The surface this binder covers is mostly helical: greasy patches of leucine, isoleucine, valine, methionine and aromatic side chains, edged with acidic residues. It belongs to an Alicyclobacillus protein of the YlbF cell fate regulator family, whose relatives help control sporulation, competence and biofilm formation in Bacillus. The binder is a small protein with two main helices and a loop at its tail. Nothing here comes from the bench: the structures and the outcomes are all computed. Each variant is compared with the baseline, the best design so far.

Target sequence: MNSPKPVDMVELLSLTEELADAILESDEVKAYQEAEAKLQNNPKARKLLQQFQDLTEQIAELQARGVPAIHMANMLKTLESVKQELDSEPEAVLLQKSAENVENLLEQIGKQMARPLTEPYTFKKD

Starting binder, the first baseline: MSNKEIEKKLEKLKKAIKPYVDGIRKYKEEIKDDDDDEEEEEEAEEKLEKAEGIDEIFLRSIRKKVLRFTFIFRSV

Predicted structure:
Amino acid sequence: MNSPKPVDMVELLSLTEELADAILESDEVKAYQEAEAKLQNNPKARKLLQQFQDLTEQIAELQARGVPAIHMANMLKTLESVKQELDSEPEAVLLQKSAENVENLLEQIGKQMARPLTEPYTFKKD
Amino acid sequence: MSNKEIEKKLEKLKKAIKPYVDGIRKYKEEIKDDDDDEEEEEEAEEKLEKAEGIDEIFLRSIRKKVLRFTFIFRSV
């Protein structure tokens, strides 16, 4: 009959909110949120995670400024040590695994919608 | 399971997006030769752009809301 009116974006936004609610209620997202809450109750793991993120940011900044790796050797060794300590904390291990599960879920959804979520999270498959 | 509910909502959204996009494209073609419709053509283009990018914008927003920490050790 007539062309559909290009006015019902409200319906599309409502459908995206329904999808968002389904994602937020998924087992993957709930497990991640529970893991995050448990980590907040472990001060050692919380401090180690903050150290890891701070060192990663500092190393990235120095690399961007062209600082040679030999001048970052102590920072890289400390980063590796912090990572090993994080791998010994059950709450940190759980958080990492649950975050990977959520990212995989979002990647699967993106592939089904129209465009895969390939970067920046997934490094490469080679 | 969570994948089944997500698949249902995703299919519902995908089924609504395609005819909406197709309808806007057809409408744009119908008004393309009418000079007094410049405002409507620009509005239709904006709606088309939002509809075609809804998946990327939406999923990026969900990722930022949920994932606050990652333990990704990247090689230098």

## K18->V + S61->M

Problem: Evaluate how K18->V + S61->M affects this binder compared with the baseline.

Solution: It probably outperforms the baseline, by a plain margin, so both mutations are carried forward. K18, on the binder's first helix, and S61, on its second, have no steady contact with the target. V18 now rests against target P116, and M61 against target L13. Elsewhere the binder's K12 gives up a salt bridge with target E18. A likely reason for the gain is that idle polar side chains become greasy ones beside greasy neighbors, though the pair can't be split.

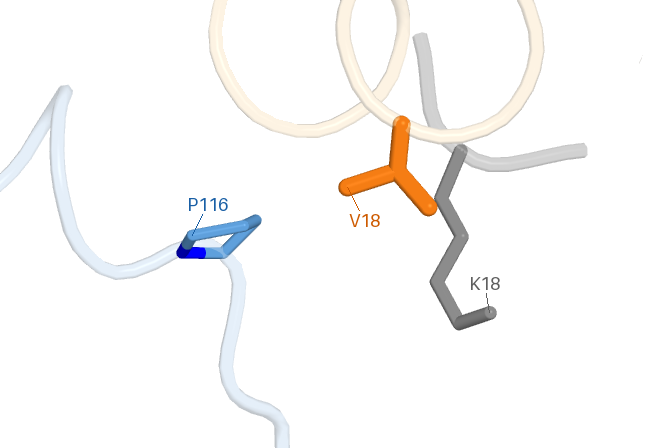
Close-up of K18->V beside target P116, with the old side chain in gray, the new one in orange and the target's residue in blue. Here and below, any dashes link polar atoms that lie close in one sampled model; some don't hold up in repeat predictions, and the text doesn't count them.

## L10->N + L59->Y

Problem: Would L10->N + L59->Y hurt how this binder sticks to the target?

Solution: Yes, it's predicted to hurt, and badly, so the baseline stays. In the baseline, L10 on the first helix nestles against target L19, I109 and Q112, while L59 on the second helix meets target L106 and G110. The variant's complex can't be modelled with any confidence, so its new contacts can't be read. One plausible factor is the polar amide of N10 where a greasy leucine sat, but L59->Y may share the blame.

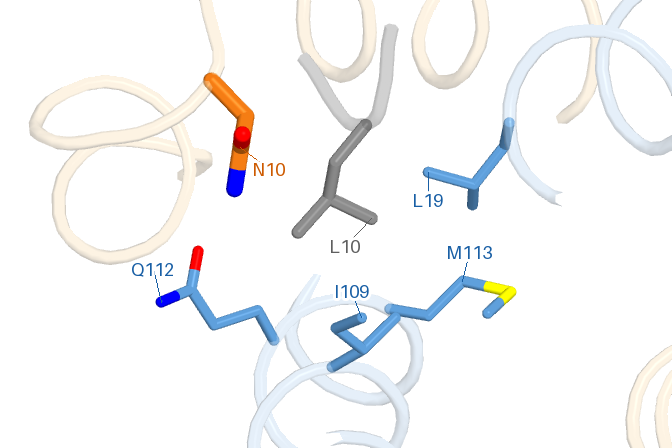
Close-up of L10->N, with the variant laid onto the earlier design's pose and target residues L19, I109, Q112 and M113 drawn.

## A16->I + F73->G

Problem: I would be grateful to learn whether the A16->I + F73->G variant is expected to keep, gain or lose binding to the target.

Solution: It is likely to lose binding, and the baseline stays. A16, on the first helix, only grazes target L12 and L15; I16 makes fuller contact with target E11 and L15. F73, in the tail loop, sits against target F52, L86 and Q96, and G73 touches nothing steadily. The pose also shifts, and the binder's L10 loses target I109. Glycine has no side chain to replace the lost ring, which may outweigh what I16 adds.

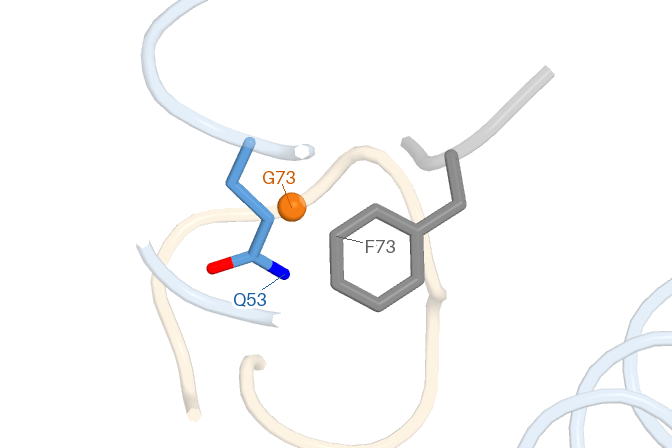
Close-up of F73->G, with the old binder laid onto the new pose and target residue Q53 drawn.

## M1->L + E30->H

Problem: How does M1->L + E30->H alter the way the binder recognizes the target?

Solution: Recognition is predicted to be essentially unchanged, and the baseline stays. M1, in the loop at the binder's start, has no steady partner, whereas L1 settles on target I109 and Q112. E30, at the far end of the first helix, makes only a light touch on target P4, and H30 loses it. The contacts don't explain why the new leucine contact brings no benefit.

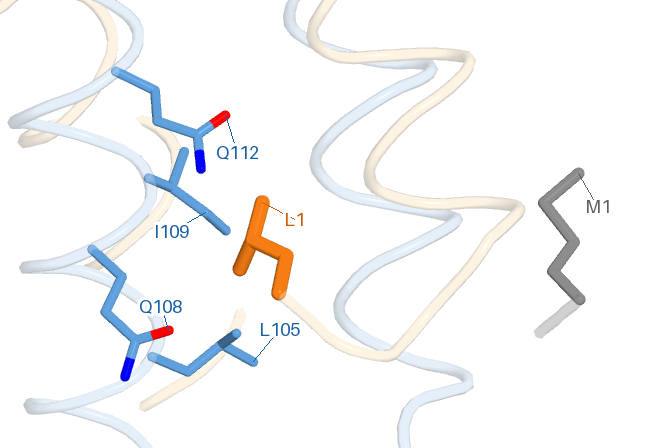
Close-up of M1->L, with the old binder laid onto the new pose and target residues L105, Q108, I109 and Q112 drawn.

## E30->N + F58->A

Problem: Is the E30->N + F58->A variant predicted to bind the target more strongly?

Solution: No, it appears comparable, so the baseline stays. F58, on the second helix, spreads over target M9, L12, L13, T16 and M113; the much smaller A58 keeps only T16 and M113. N30, like H30 before it, has no steady contact. Around the gap, the binder's I54 reaches target L12, M61 reaches T16, and K12 forms a salt bridge with E18. These neighbors may make up for the missing ring.

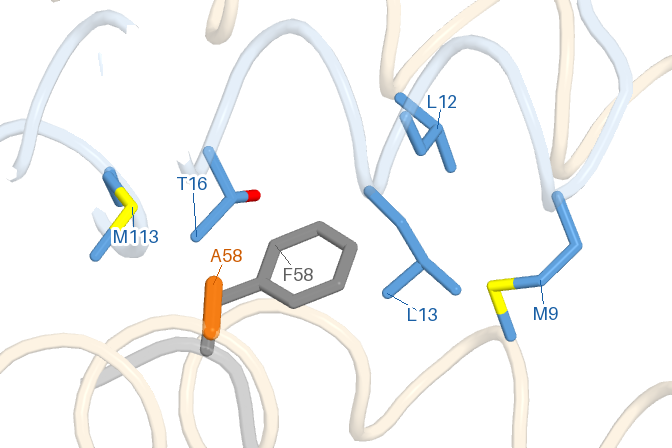
Close-up of F58->A, with target residues M9, L12, L13, T16 and M113 drawn.

## V66->A + L67->Y

Problem: Evaluate how V66->A + L67->Y affects this binder compared with the baseline.

Solution: It probably underperforms the baseline, which stays. Both positions are on the second helix. V66 sits against target I23, L24 and V29, but A66 only brushes L24 and Q33. L67 meets target Y32, V102 and E103, and Y67 keeps the first two. Farther along, the binder's I54 and F58 both lose target M9. Alanine's smaller greasy surface could account for part of the loss; how much belongs to Y67 is unclear.

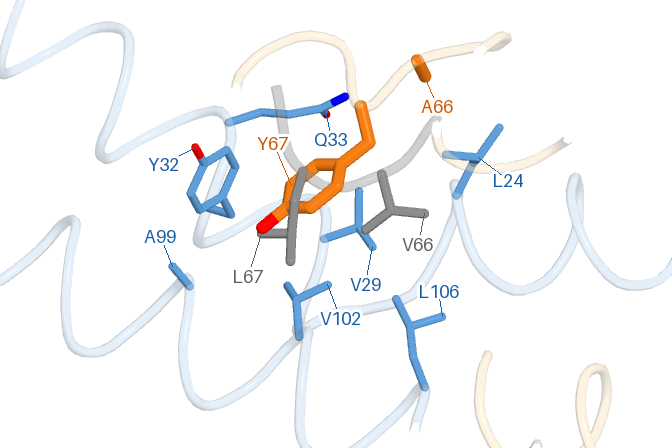
Close-up of V66->A and L67->Y, with target residues L24, V29, Y32, Q33, A99, V102 and L106 drawn.

## L10->N + F71->L

Problem: Would L10->N + F71->L hurt how this binder sticks to the target?

Solution: Yes, a large loss is predicted, and the baseline stays. This time the complex can be read, and its pose is different. N10 leaves target L19, I109 and Q112 for S26, with hydrogen bonds to E28 and to the backbone of D27. In the tail loop, F71 touches target L49, while L71 meets F52, L86, A92 and Q96. The new polar bonds apparently don't repay the lost greasy contact at position 10, though F71->L can't be cleared.

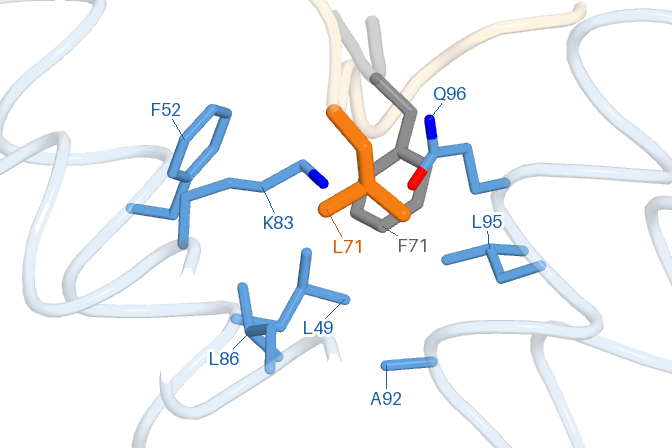
Close-up of F71->L, with target residues L49, F52, K83, L86, A92, L95 and Q96 drawn.

## E5->N + F71->M

Problem: I would be grateful to learn whether the E5->N + F71->M variant is expected to keep, gain or lose binding to the target.

Solution: It is likely to keep it, with no real change, and the baseline stays. On the first helix, E5 only grazes target A22, and N5 does the same. In the tail loop, F71 gives up its contact with target L49, and M71 finds no steady partner. That contact therefore looks dispensable in this baseline.

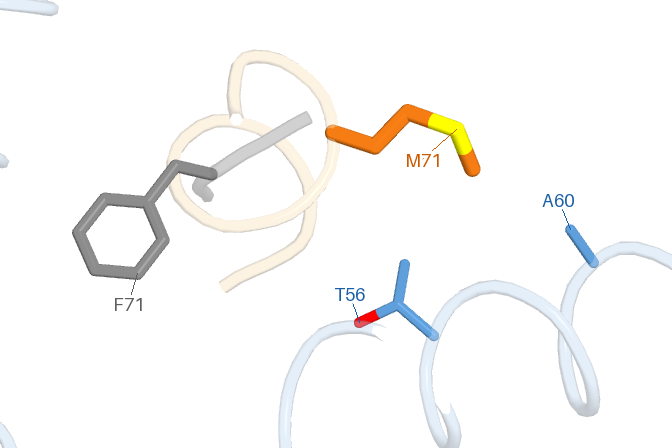
Close-up of F71->M, with the old binder laid onto the new pose and target residues T56 and A60 drawn.

## K14->N + R68->L

Problem: How does K14->N + R68->L alter the way the binder recognizes the target?

Solution: Recognition is predicted to worsen, and the baseline stays. On the first helix, K14 lies against target Q112; N14 instead hydrogen-bonds to the backbone of Q112 and touches M113. On the second helix, R68 has a salt bridge with target E36 and a backbone hydrogen bond to Y32, and L68 has neither. Leucine carries no charge to answer E36, which may be the main cost, but the mutations came together.

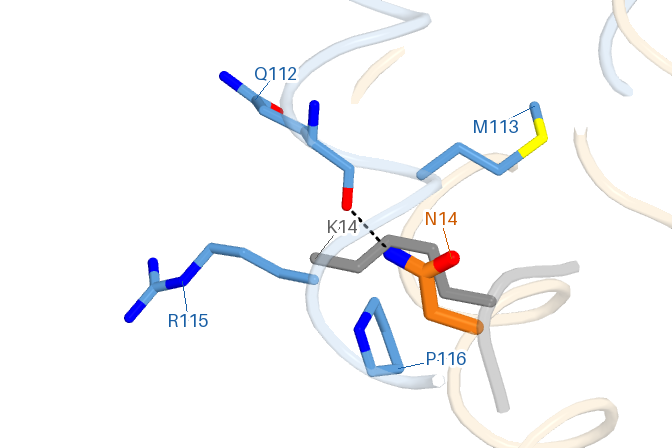
Close-up of K14->N, with target residues Q112, M113, R115 and P116 drawn.

## E30->D + L67->F

Problem: Is the E30->D + L67->F variant predicted to bind the target more strongly?

Solution: No, it appears comparable, and the baseline stays. F67, on the second helix, keeps the same target partners as L67: Y32, V102 and E103. D30 drops the light touch on target P4, as other replacements there have done. The binder's neighboring V66 loses target L24 without visible harm. One greasy side chain seems able to stand in for another at position 67.

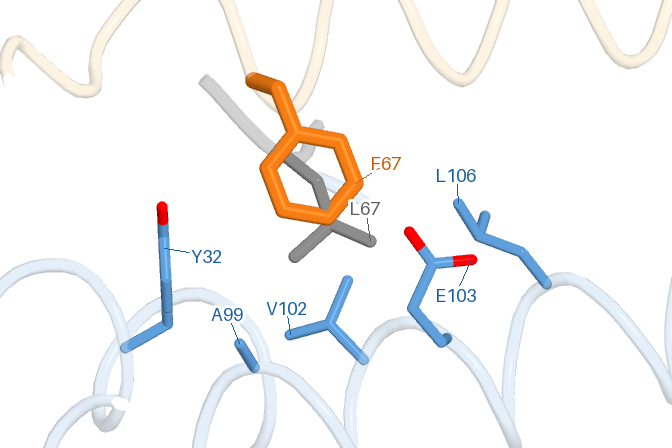
Close-up of L67->F, with target residues Y32, A99, V102, E103 and L106 drawn.

## K12->G + R68->H

Problem: Evaluate how K12->G + R68->H affects this binder compared with the baseline.

Solution: It probably matches the baseline, which stays. K12, on the first helix, lies against target L15, and G12 barely reaches it. On the second helix, H68 keeps the backbone hydrogen bond to target Y32 and replaces R68's salt bridge to E36 with a hydrogen bond. Losses elsewhere, such as the binder's L59 leaving target L106, are set against gains such as F69 meeting L95. Unlike L68, H68 remains a polar partner for E36, which may help it pass.

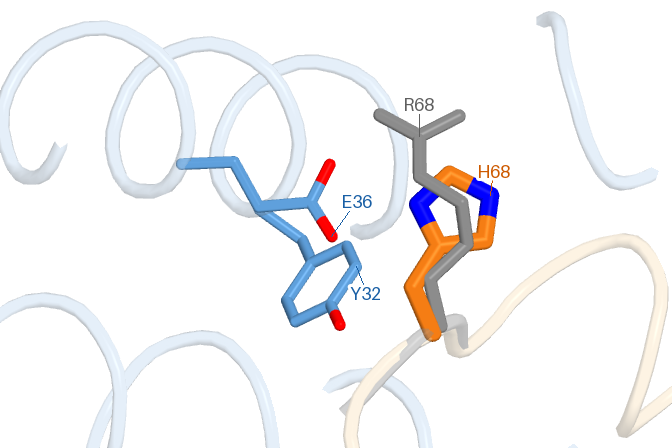
Close-up of R68->H, with target residues Y32 and E36 drawn.

## R63->A + F69->K

Problem: Would R63->A + F69->K hurt how this binder sticks to the target?

Solution: Yes, it's predicted to hurt, and the baseline stays. Both positions are on the second helix. R63 has a salt bridge with target E103 and covers L106; A63 only grazes L106. F69 touches target E36 and has a backbone hydrogen bond to Y32, while K69 moves to L24. The pose shifts, and the binder's V18 loses target P116. Alanine can't supply the charge that paired with E103, a likely cost, but F69->K may contribute as well.

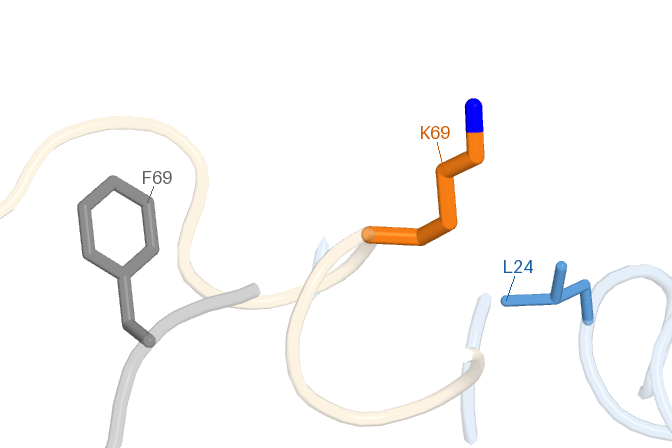
Close-up of F69->K, with the old binder laid onto the new pose and target residue L24 drawn.

## K65->I + F73->Y

Problem: I would be grateful to learn whether the K65->I + F73->Y variant is expected to keep, gain or lose binding to the target.

Solution: It is likely to lose binding, by a large margin, and the baseline stays. K65, on the second helix, forms salt bridges with target E17 and D21; I65 has only A20. In the tail loop, Y73 keeps target F52 and Q96, loses L86, and gains K83 and a hydrogen bond to D87. The pose shifts too. Removing a positive charge that faces two acids is a plausible cause, though Y73 is not ruled out.

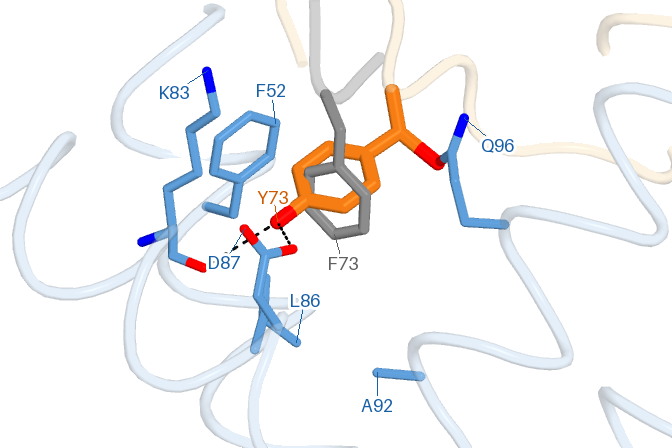
Close-up of F73->Y, with target residues F52, K83, L86, D87, A92 and Q96 drawn.

## I54->E + D55->E

Problem: How does I54->E + D55->E alter the way the binder recognizes the target?

Solution: Recognition is predicted to worsen greatly, and the baseline stays. These neighbors are on the second helix. I54 rests on target M9, and E54 has no steady contact. D55 touches target M113 and A114, and E55 keeps M113. The binder's K12 gains a salt bridge with target E18, evidently too little to compensate. Since D55->E preserves the charge, the new charge at position 54, near a greasy methionine, is the likelier problem.

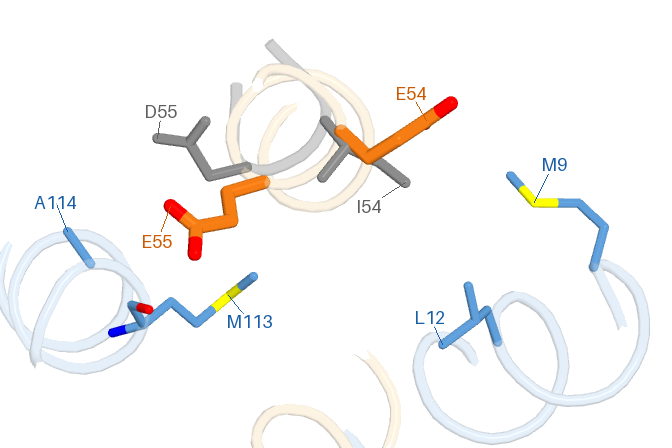
Close-up of I54->E and D55->E, with target residues M9, L12, M113 and A114 drawn.

## I6->F + K65->F

Problem: Is the I6->F + K65->F variant predicted to bind the target more strongly?

Solution: No, it appears to bind far more weakly, and the baseline stays. I6, on the first helix, fits against target A22, I23 and I109. K65, on the second, again brings its salt bridges to target E17 and D21. The model gives no trustworthy placement for the variant, so the fate of F6 and F65 is unknown. Phenylalanine can't replace lysine's charge, but the bulkier ring at position 6 may matter just as much.

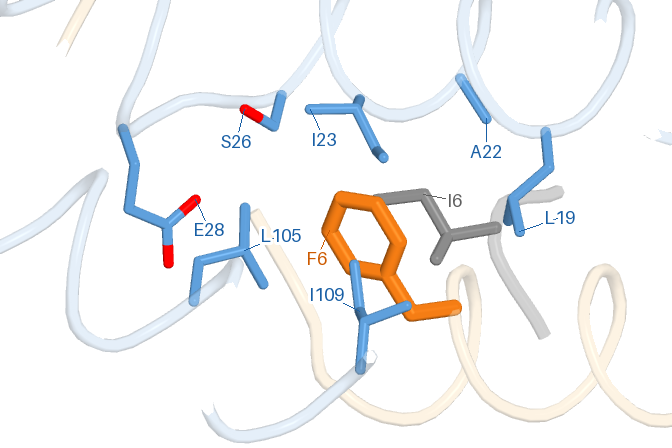
Close-up of I6->F, with target residues L19, A22, I23, S26, E28, L105 and I109 drawn.

## L13->M + I54->P

Problem: Evaluate how L13->M + I54->P affects this binder compared with the baseline.

Solution: It probably underperforms the baseline by a wide margin, so the baseline stays. On the first helix, M13 keeps L13's target partners, L15 and T16, and adds L12 and M113. On the second helix, P54 trades target M9 for L117. The binder's K14 also loses target Q112, and V18 loses P116. With position 13 still well engaged, suspicion falls on P54, since proline often disturbs a helix, but that remains an inference.

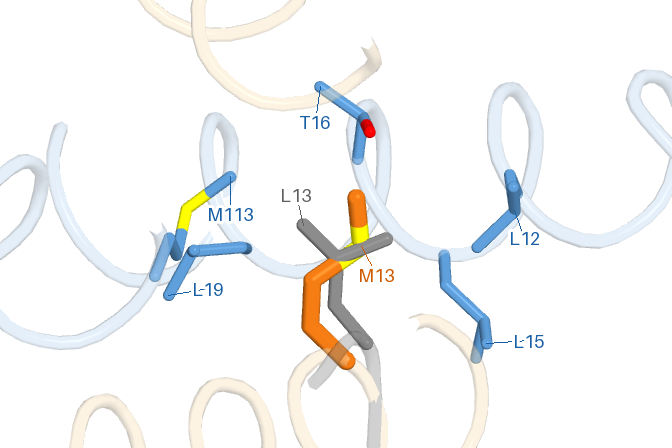
Close-up of L13->M, with target residues L12, L15, T16, L19 and M113 drawn.

## E7->F + T70->V

Problem: Would E7->F + T70->V hurt how this binder sticks to the target?

Solution: No, it should help, actually, and plainly. Both mutations join the baseline. E7, on the first helix, and T70, in the tail loop, have no steady target contact. F7 now covers target L105, Q108, I109 and Q112, and V70 meets Y32, A99 and V102. The pose shifts: the binder's N3 gains a hydrogen bond to target E28, while K9 loses its salt bridge with E18 and V18 leaves P116. New greasy contact probably outweighs those losses, with credit shared.

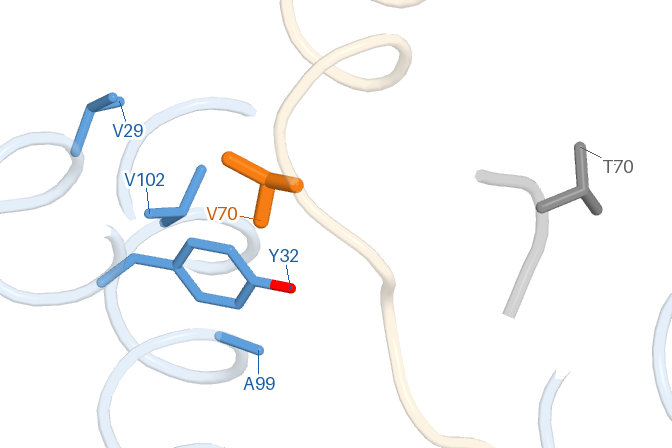
Close-up of T70->V, with the old binder laid onto the new pose and target residues V29, Y32, A99 and V102 drawn.

## M1->S + L10->N

Problem: I would be grateful to learn whether the M1->S + L10->N variant is expected to keep, gain or lose binding to the target.

Solution: It is likely to lose binding, and heavily, so the baseline stays. In the new baseline, M1 touches target A22 and E25 and shares a backbone hydrogen bond with E25; S1 has no steady contact. L10 sits on target L19, I109, Q112 and M113, whereas N10 again turns to S26, D27 and E28 in a different pose. L10->N has now met a large predicted loss beside each of its partners, which points to the need for a greasy side chain here.

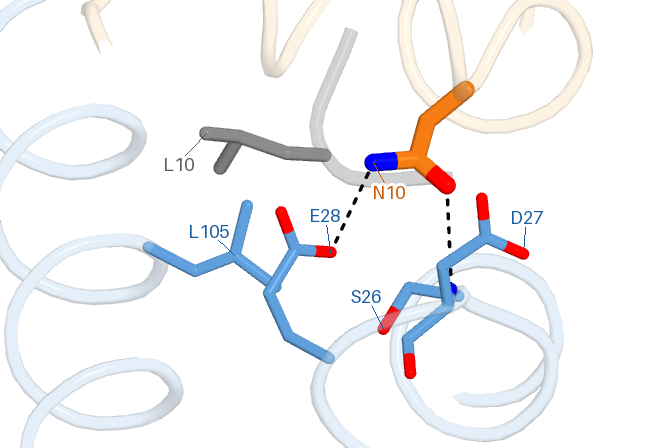
Close-up of L10->N, with the old binder laid onto the new pose and target residues S26, D27, E28 and L105 drawn.

## The best design and what the target wants

The overall best is the starting binder with K18->V, S61->M, E7->F and T70->V, and it is predicted to be far better than the start.

Final binder sequence: MSNKEIFKKLEKLKKAIVPYVDGIRKYKEEIKDDDDDEEEEEEAEEKLEKAEGIDEIFLRMIRKKVLRFVFIFRSV

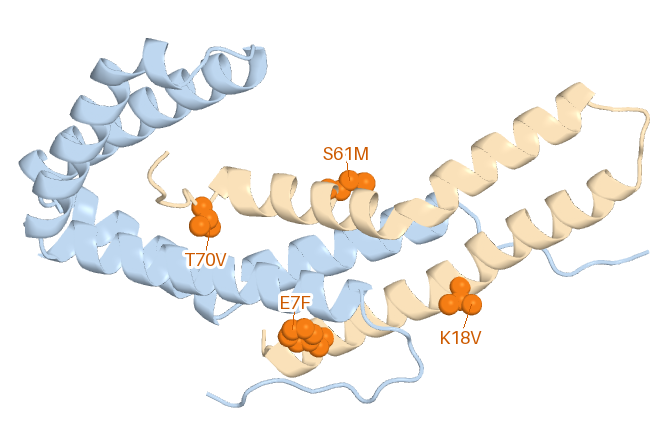
The whole final complex, with the target in pale blue, the binder in pale orange and the side chains that differ from the start shown as orange spheres.

The predictions favor a binder that keeps a greasy core. Position 10 most clearly wants leucine against target L19 and I109; asparagine fares badly there with every partner tried. Position 54 seems to want a greasy side chain near target M9, since glutamate and proline both go with large losses, though neither was tested alone. F7 and V70 add greasy contact on target helices, but their separate shares are unknown, as are those of V18 and M61. V18 no longer touches P116 in the final model.

Charge appears to matter at the acidic edge. Lysine at position 65 faces target E17 and D21, and both greasy replacements accompany large losses. Arginine at 63 pairs with target E103, and position 68 seems to accept arginine or histidine near E36 more readily than leucine. In the tail loop, phenylalanine at 73 looks worth keeping, as glycine and tyrosine both appear in weaker variants. All of these readings are clouded by the accompanying mutations.

Other places look forgiving: position 30 at the edge, position 67 when leucine becomes phenylalanine, and even position 58, where alanine was tolerated in an earlier baseline. What the predictions advise against is putting polar or charged groups into the greasy core, stripping lysine from position 65, or trusting a new hydrogen bond to pay for lost greasy contact.